Interviewer: The target is a DUF695 domain-containing protein from Gammaproteobacteria.

Target sequence: MTQYFQVHQDKFKQLASVACSLKATLNTKFHRYWIDTAEQYPAEVAPLLKQLDQLLEDIDKEDMALLQEGTAECSLIVAEWSVFFAGEGSYMIYSYQPAAIAEFNADIHLEKNRNTTERIHFTKALADGWYIEYLNEP

Starting nanobody binder, numbered sequentially along the chain: EVQLVESGGGLVQAGGSLRLSCVASGISFSKFDIAWYRQPPGNERDWVATIFLRKPILADSVKGRFTVSRDNAKNTLYLQMNSLEPEDTATYYCWDDRRNIWGQGTLVTVSS

Folding the sequences together gives this model.
Amino acid sequence: MTQYFQVHQDKFKQLASVACSLKATLNTKFHRYWIDTAEQYPAEVAPLLKQLDQLLEDIDKEDMALLQEGTAECSLIVAEWSVFFAGEGSYMIYSYQPAAIAEFNADIHLEKNRNTTERIHFTKALADGWYIEYLNEP
Amino acid sequence: EVQLVESGGGLVQAGGSLRLSCVASGISFSKFDIAWYRQPPGNERDWVATIFLRKPILADSVKGRFTVSRDNAKNTLYLQMNSLEPEDTATYYCWDDRRNIWGQGTLVTVSS
Repeated sequence: MTQYFQVHQDKFKQLASVACSLKATLNTKFHRYWIDTAEQYPAEVAPLLKQLDQLLEDIDKEDMALLQEGTAECSLIVAEWSVFFAGEGSYMIYSYQPAAIAEFNADIHLEKNRNTTERIHFTKALADGWYIEYLNEP
Repeated sequence: EVQLVESGGGLVQAGGSLRLSCVASGISFSKFDIAWYRQPPGNERDWVATIFLRKPILADSVKGRFTVSRDNAKNTLYLQMNSLEPEDTATYYCWDDRRNIWGQGTLVTVSS
């Protein structure tokens, strides 16, 4: 995830700008956006949707969440993956301006060091207000 | 055909609790985040809570009082409402945003 973000860092920066402009125009507390759904929105946002669709496609994604969380006027979530069984599971996401920060410690949180039999939660800073967020609930 | 059905509403005293259920049919539940909305009498629908993947997200007005969960084996989204206030009086709906499908709603009345 970190290397993928670094390769696409300009795309993530543009994504934050365009998606937050869309959120402000829609004036919403929470919205899940799907690519290729322009017909469901006012015509005035069509240029933003065209840009947003291209940026999401460039990073191989088809949806994202736009939300207001904590003190941030705009927070974003782009899913990478999630897995769960009967009450157990994990997720890994890209998070823009998250409300809560869980400290990252390489000695216990790097993939090679994780003890997946225990609960693990961290947010790892990337750049431009983006973080990796990981949760494992065994 | 996709259907969403809410249940669990009723009359409750202020400070009380209720648990709402939203049962989905006609969908594979594993791919969807279904949200809770509410419509107070004479007002517009307002977002309450959702689960995005496994991450619960709640509106600021209900944080600390409400929790949201899902049971994928039962195709059910839950809303646990604690410390209810008269301002929580509304018809509560679940919504599938990808398909723009609403349930019929379940009425919650909180008396003072």

Designer: The structures and binding effects here are model predictions, so experiments might show something different.

Interviewer: Can N to Q at position 100 of the binder be regarded as beneficial for engaging the target?

Designer: Yes, it is predicted to be beneficial. In CDR3, N100 has no steady partner, while Q100, one methylene longer, just grazes Q40 on a target helix. In CDR2, the binder's L53 trades target S82 for I93, and its R54 slips away from target F84 and G89. The extra reach may help, though so faint a contact is an incomplete explanation. This mutant becomes the template.

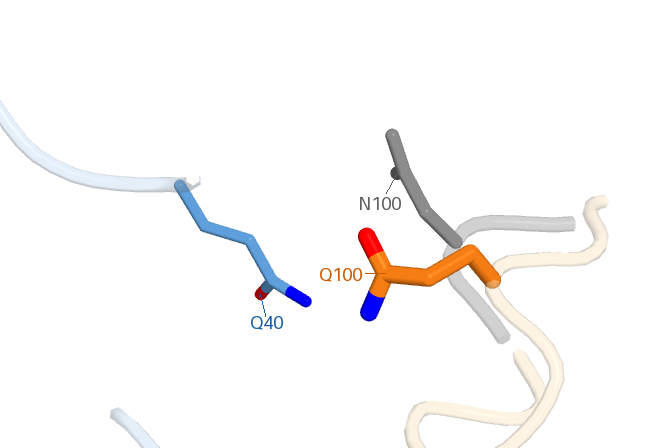
N to Q at position 100 near target Q40, with the old side chain in gray, the new one in orange and the target in blue. Each close-up shows one of several predicted models, with close polar atoms joined by dashes; the text goes by what most predictions agree on, which may be fewer bonds.

Interviewer: Would K to R at position 31 disrupt binding?

Designer: No, predicted binding looks undisturbed. Neither side chain at this CDR1 position makes lasting contact with the target, and the positive charge is preserved. The template keeps K31.

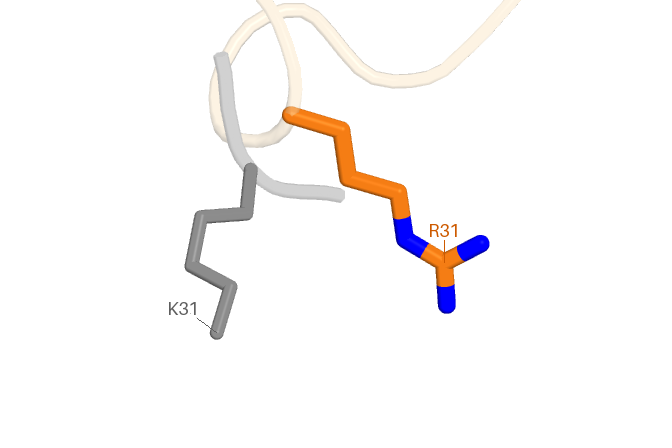
K to R at position 31, with no target residue close enough to be drawn.

Interviewer: True or false: with D to R at position 33, the binder no longer binds as well as the template.

Designer: True, it is predicted to bind far less well. D33, in CDR1, lies against R32 on a target strand and forms a salt bridge with it. The mutant has no reliable pose, so its contacts can't be read, but the likely trouble is that two positive charges now face each other. D33 stays.

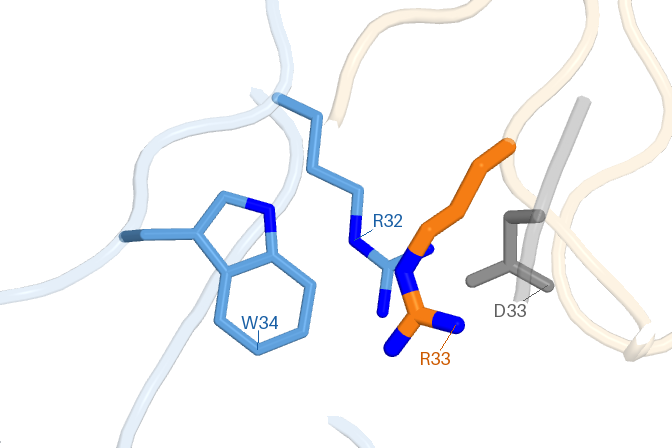
D to R at position 33, with target R32 and W34.

Interviewer: Is it beneficial to combine D to N at position 33, F to L at position 52 and K to A at position 55?

Designer: No, the combination is predicted to be highly detrimental. In the template, F52 in CDR2 rests on target R32, M64, A65 and I77, while K55 lies against target Y91 and pairs with E133. The mutant, which has no dependable placement, gives up an aromatic ring and the charges behind two salt bridges. The blame can't be divided, and all three mutations are dropped.

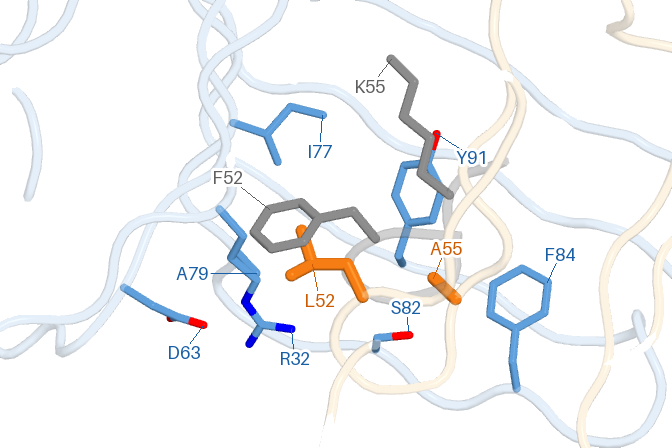
F to L at position 52 and K to A at position 55, with target residues including R32, I77 and Y91.

Interviewer: Would D to Y at position 33, K to I at position 55 and Q to H at position 100 together disrupt binding?

Designer: Yes, predicted binding is severely disrupted, and the pose becomes uncertain. Tyrosine and isoleucine can pack, but neither supplies the charge that pairs with target R32 or E133. That is a plausible cause, although histidine's effect near target Q40 can't be separated out. The template is unchanged.

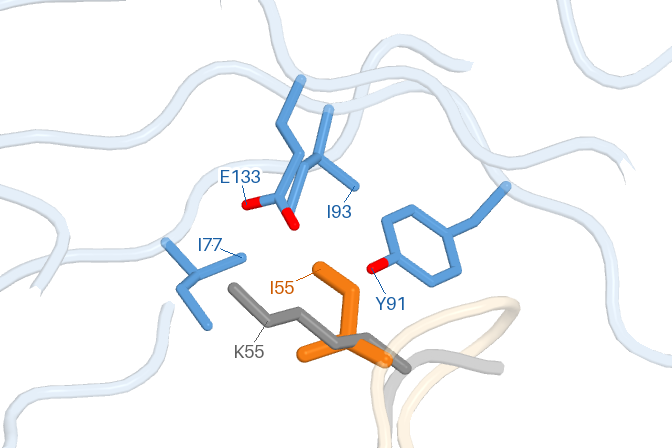
K to I at position 55, laid onto the earlier design's pose, with target I77, Y91, I93 and E133.

Interviewer: True or false: R to Q at position 54 leaves the binder less able to bind.

Designer: False; it is predicted to bind about as well. R54 only brushes target F84, S90 and Y91, whereas Q54 settles against F84. The binder's K55 picks up target I77 and I93 as its L53 lets go of I93. The charge at 54 seems dispensable, but with no clear gain the template keeps R54.

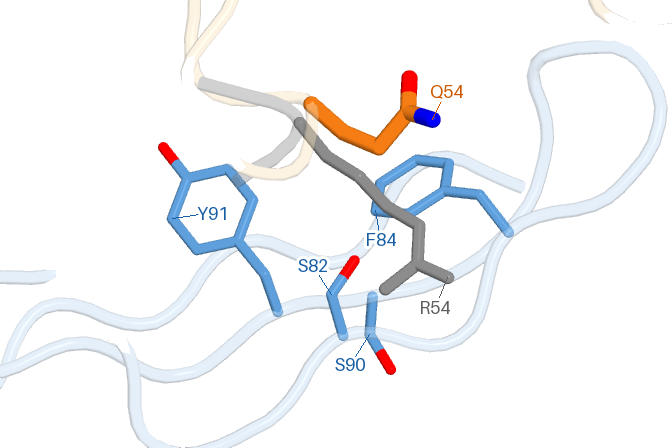
R to Q at position 54, with target S82, F84, S90 and Y91.

Interviewer: Does engagement benefit from R to K at position 54, R to L at position 98 and Q to R at position 100?

Designer: No, the predicted effect is strongly detrimental, with no trustworthy pose. R98, in CDR3, normally lies against target W34, and arginine suits an aromatic ring because its flat, charged end can stack there. Leucine can't reproduce that. Still, the mutant also alters two light contacts and adds a charge at 100, so the cause remains open. None of these is kept.

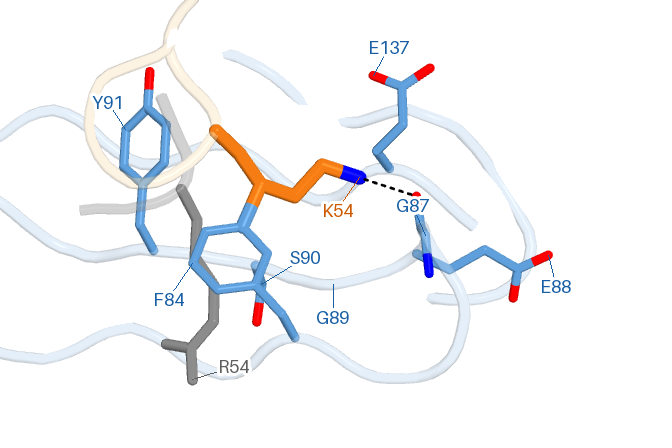
R to K at position 54, with target residues including F84, G89, S90 and Y91.

Interviewer: Would F to V at position 52 disrupt binding?

Designer: Yes, binding is predicted to weaken. Valine keeps target A65 and I77 and picks up F30, but loses R32 and M64. Elsewhere the binder's R54 gains packing and a backbone hydrogen bond with target F84, while its K63 loses a salt bridge to target E69 and its L53 leaves target I93. A short, branched side chain probably covers this patch less well than a ring. F52 remains.

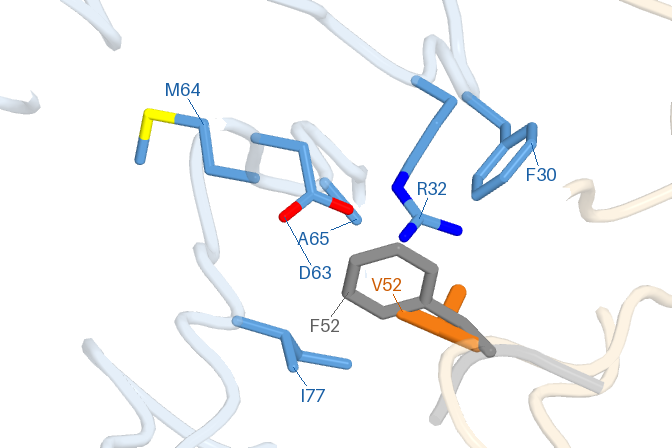
F to V at position 52, with target F30, R32, D63, M64, A65 and I77.

Interviewer: True or false: with D to G at position 97, the binder falls short of the template.

Designer: False; it is predicted to bind better. D97, in CDR3, touches target R32 and hydrogen-bonds to W34, while glycine makes no steady contact. The binder's D46, R54 and K55 gain packing on target K29, Y91 and I77 respectively, and its L53 loses target I93. Perhaps glycine lets the binder seat more comfortably, or spares the cost of stripping water from a carboxylate. G97 joins the template.

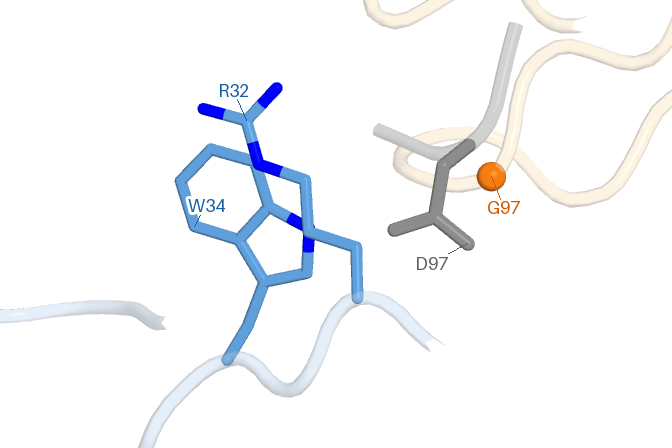
D to G at position 97, with target R32 and W34.

Interviewer: Can D to W at position 33, T to M at position 50 and K to M at position 55 be regarded as beneficial together?

Designer: No, they are predicted to be very detrimental, and the mutant finds no convincing pose. In the template, T50 in CDR2 rests on target F30, and K55 runs along target I77, Y91 and I93 to E133. Methionine resembles lysine's nonpolar stem but lacks its charged tip, and tryptophan can't replace the salt bridge to target R32. Added bulk at 33 or 50 may also hurt. The template stands.

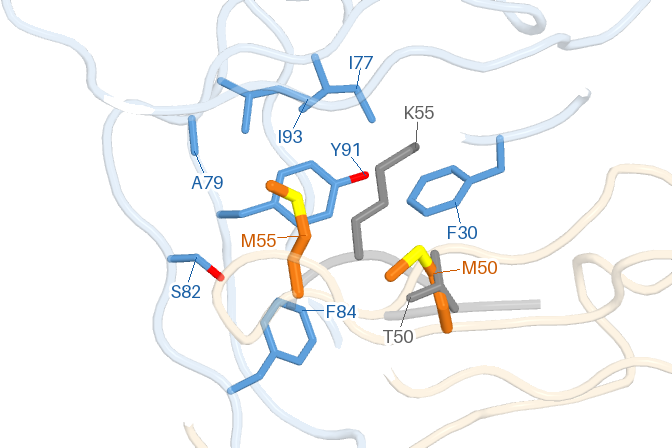
K to M at position 55 and T to M at position 50, with target residues including F30, I77, Y91 and I93.

Interviewer: Would K to R at position 31, R to A at position 54 and I to L at position 57 disrupt binding?

Designer: No, together they enhance predicted binding. Position 31 still has no steady partner. Where R54 lies against target Y91, alanine just skims G89, S90 and Y91. L57, in CDR2, keeps isoleucine's contact with target I77 and adds L67, a natural match of nonpolar side chains. The mutation at 31 was neutral alone, which points toward 54 or 57, but neither is isolated. All three enter the template.

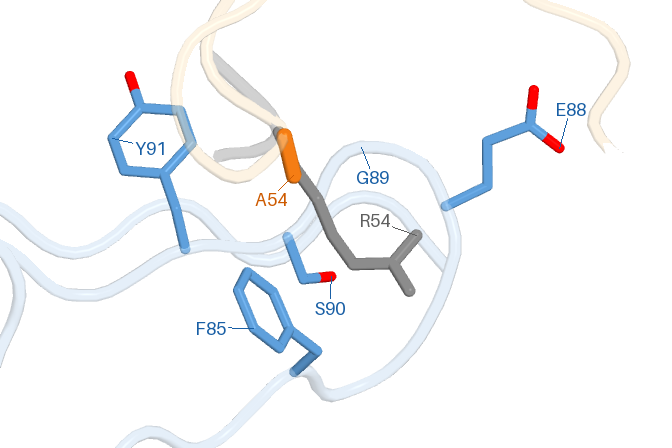
R to A at position 54, with target F85, E88, G89, S90 and Y91.

Interviewer: True or false: R to Y at position 31 weakens binding relative to the template.

Designer: False; predicted binding is about the same. Tyrosine finds no steady partner either, although the binder's L57 gains a contact with target F30. Position 31 accepts both charged and aromatic side chains, presumably because it contributes little to the interface. R31 is retained.

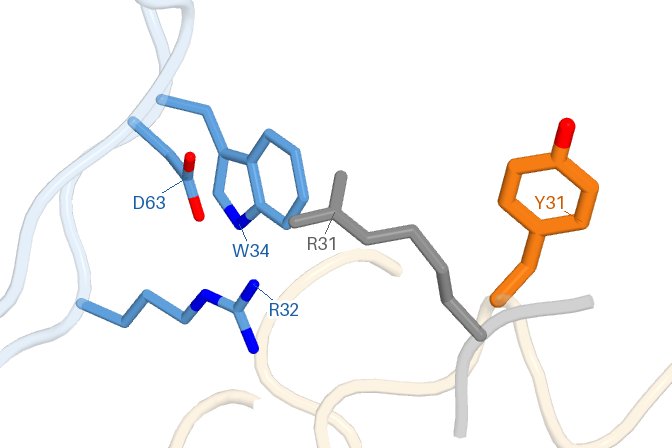
R to Y at position 31, with target R32, W34 and D63.

Interviewer: Is L to S at position 53 beneficial for engagement?

Designer: Yes, the prediction is favorable. Leucine packs against target A79, whereas serine hydrogen-bonds to target S82, and the binder's D33 gains a hydrogen bond to target W34. A small polar side chain seems to suit this spot, perhaps also letting the neighboring loops settle. S53 goes into the template.

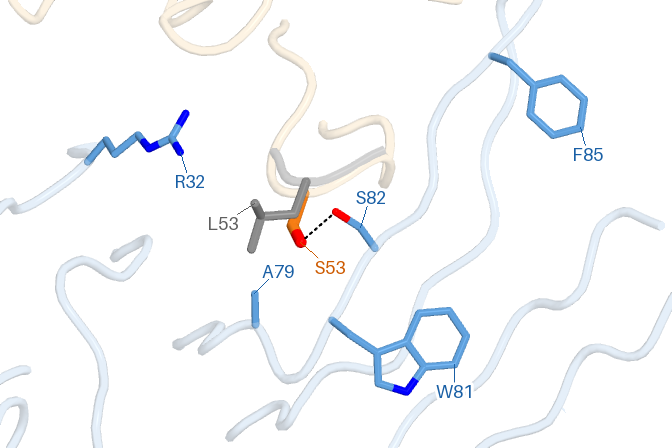
L to S at position 53, with target R32, A79, W81, S82 and F85.

Interviewer: Would Q to N at position 100 disrupt binding?

Designer: Yes, predicted binding is weaker. Restoring the shorter amide removes the light touch on target Q40. This mirrors the first mutant, so glutamine is favored in two different backgrounds, possibly for its reach. Q100 stays.

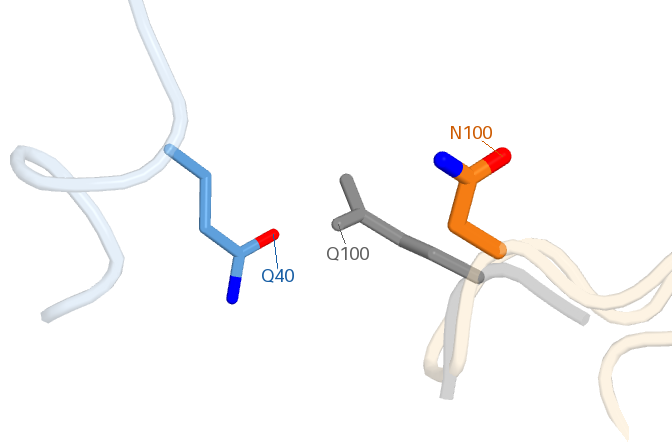
Q to N at position 100, with target Q40.

Interviewer: True or false: with F to Y at position 52, the binder no longer matches the template.

Designer: False; it is expected to bind about as well. F52 now touches target R32, D63, M64, A65 and I77. Tyrosine keeps all but D63, and adds packing on target A79 and a hydrogen bond to its backbone. That bond may only repay the hydroxyl's lost contact with water. The template keeps F52.

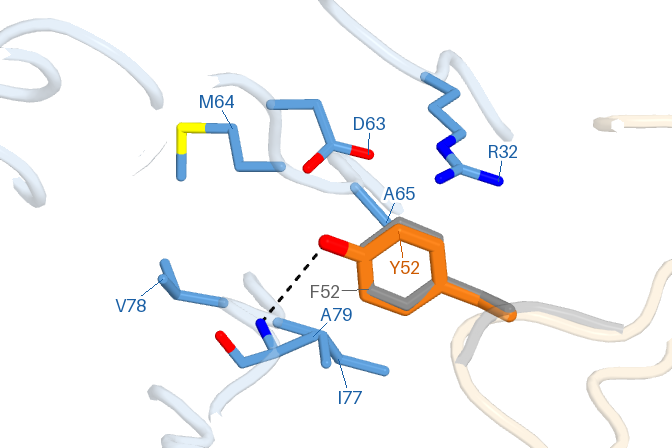
F to Y at position 52, with target residues including R32, A65, I77 and A79.

Interviewer: Can F to W at position 52 be regarded as beneficial?

Designer: No, it is predicted to be strongly detrimental. Tryptophan gives up target D63 and reaches V78 and A79. Meanwhile the binder's D33 loses its hydrogen bond to target W34, and its A54 leaves target G89 and Y91. The double ring may be too bulky, pushing other parts of the binder out of place. It is not adopted.

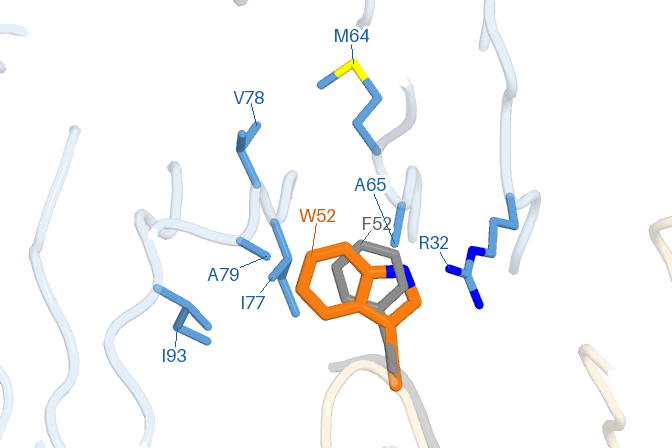
F to W at position 52, with target residues including R32, I77, V78 and A79.

Interviewer: Would F to L at position 52, on its own, disrupt binding?

Designer: Yes, predicted binding drops. Leucine holds target R32, A65 and I77 but misses D63 and M64. The binder's A54 also loses target G89, and its framework R70 loses target F84. Being nonpolar is apparently not enough without the ring's broad, flat face. F52 stays.

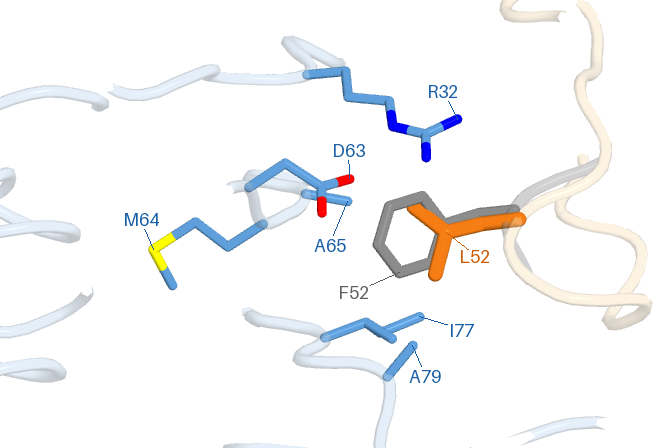
F to L at position 52, with target R32, D63, M64, A65, I77 and A79.

Interviewer: True or false: with F to A at position 52, the binder binds less well than the template.

Designer: True, and the predicted loss is large. Alanine scarcely reaches target R32 and A65. The binder's S53 and L57 pick up target A79 and F30, but its A54 and R70 again lose target G89 and F84. A methyl group probably leaves most of the ring's space empty. The template is unchanged.

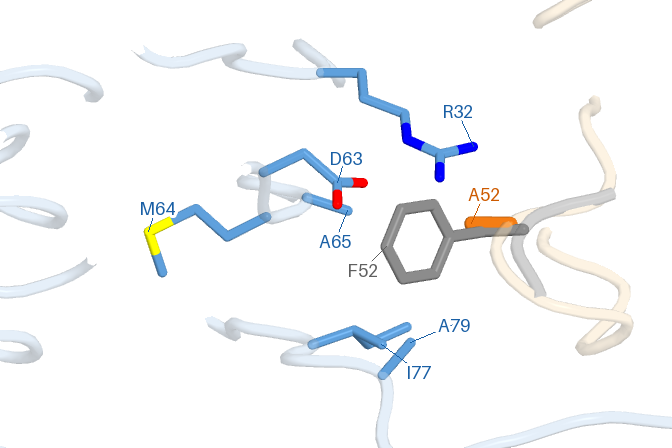
F to A at position 52, with target R32, D63, M64, A65, I77 and A79.

Interviewer: Which design is best overall?

Designer: The template carrying R31, S53, A54, L57, G97 and Q100. It has a confidently modelled interface and is predicted to bind far better than the starting binder.

Its sequence is: EVQLVESGGGLVQAGGSLRLSCVASGISFSRFDIAWYRQPPGNERDWVATIFSAKPLLADSVKGRFTVSRDNAKNTLYLQMNSLEPEDTATYYCWDGRRQIWGQGTLVTVSS

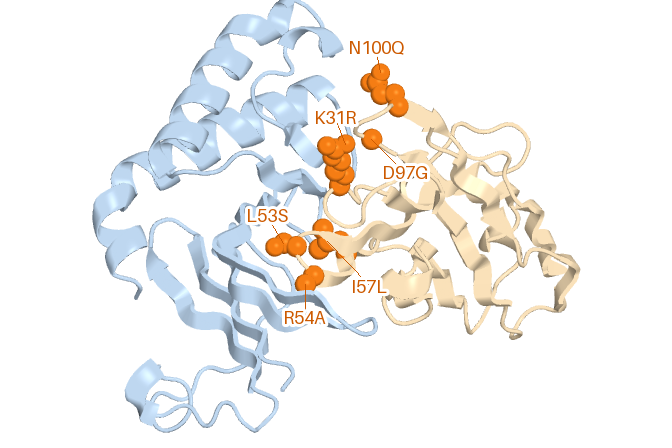
The whole final complex, with the target in pale blue, the binder in pale orange and side chains that differ from the start as orange spheres.

Interviewer: What does this target want from a binder?

Designer: The predictions favor a single aromatic ring, F or Y, at binder position 52, covering the target strands around R32, A65 and I77. They also favor aspartate at 33, pairing with target R32 and hydrogen-bonding to W34. Serine suits 53 beside target S82, glycine suits 97, and glutamine suits 100 near target Q40. Alanine at 54 and leucine at 57, the latter against target L67 and I77, are supported only as part of a combination. Position 31 is tolerant.

The binder's K55 pairs with target E133, its R98 rests on target W34, and its T50 on target F30. These look worth preserving, though none is mutated alone. The modelled framework contributes too, with W47 on target F30 and salt bridges from D46 and K63 to target K29 and E69.

The predictions argue against a positive charge at 33, against giving up the charges at 33 and 55 together, and against either a smaller side chain or tryptophan at 52.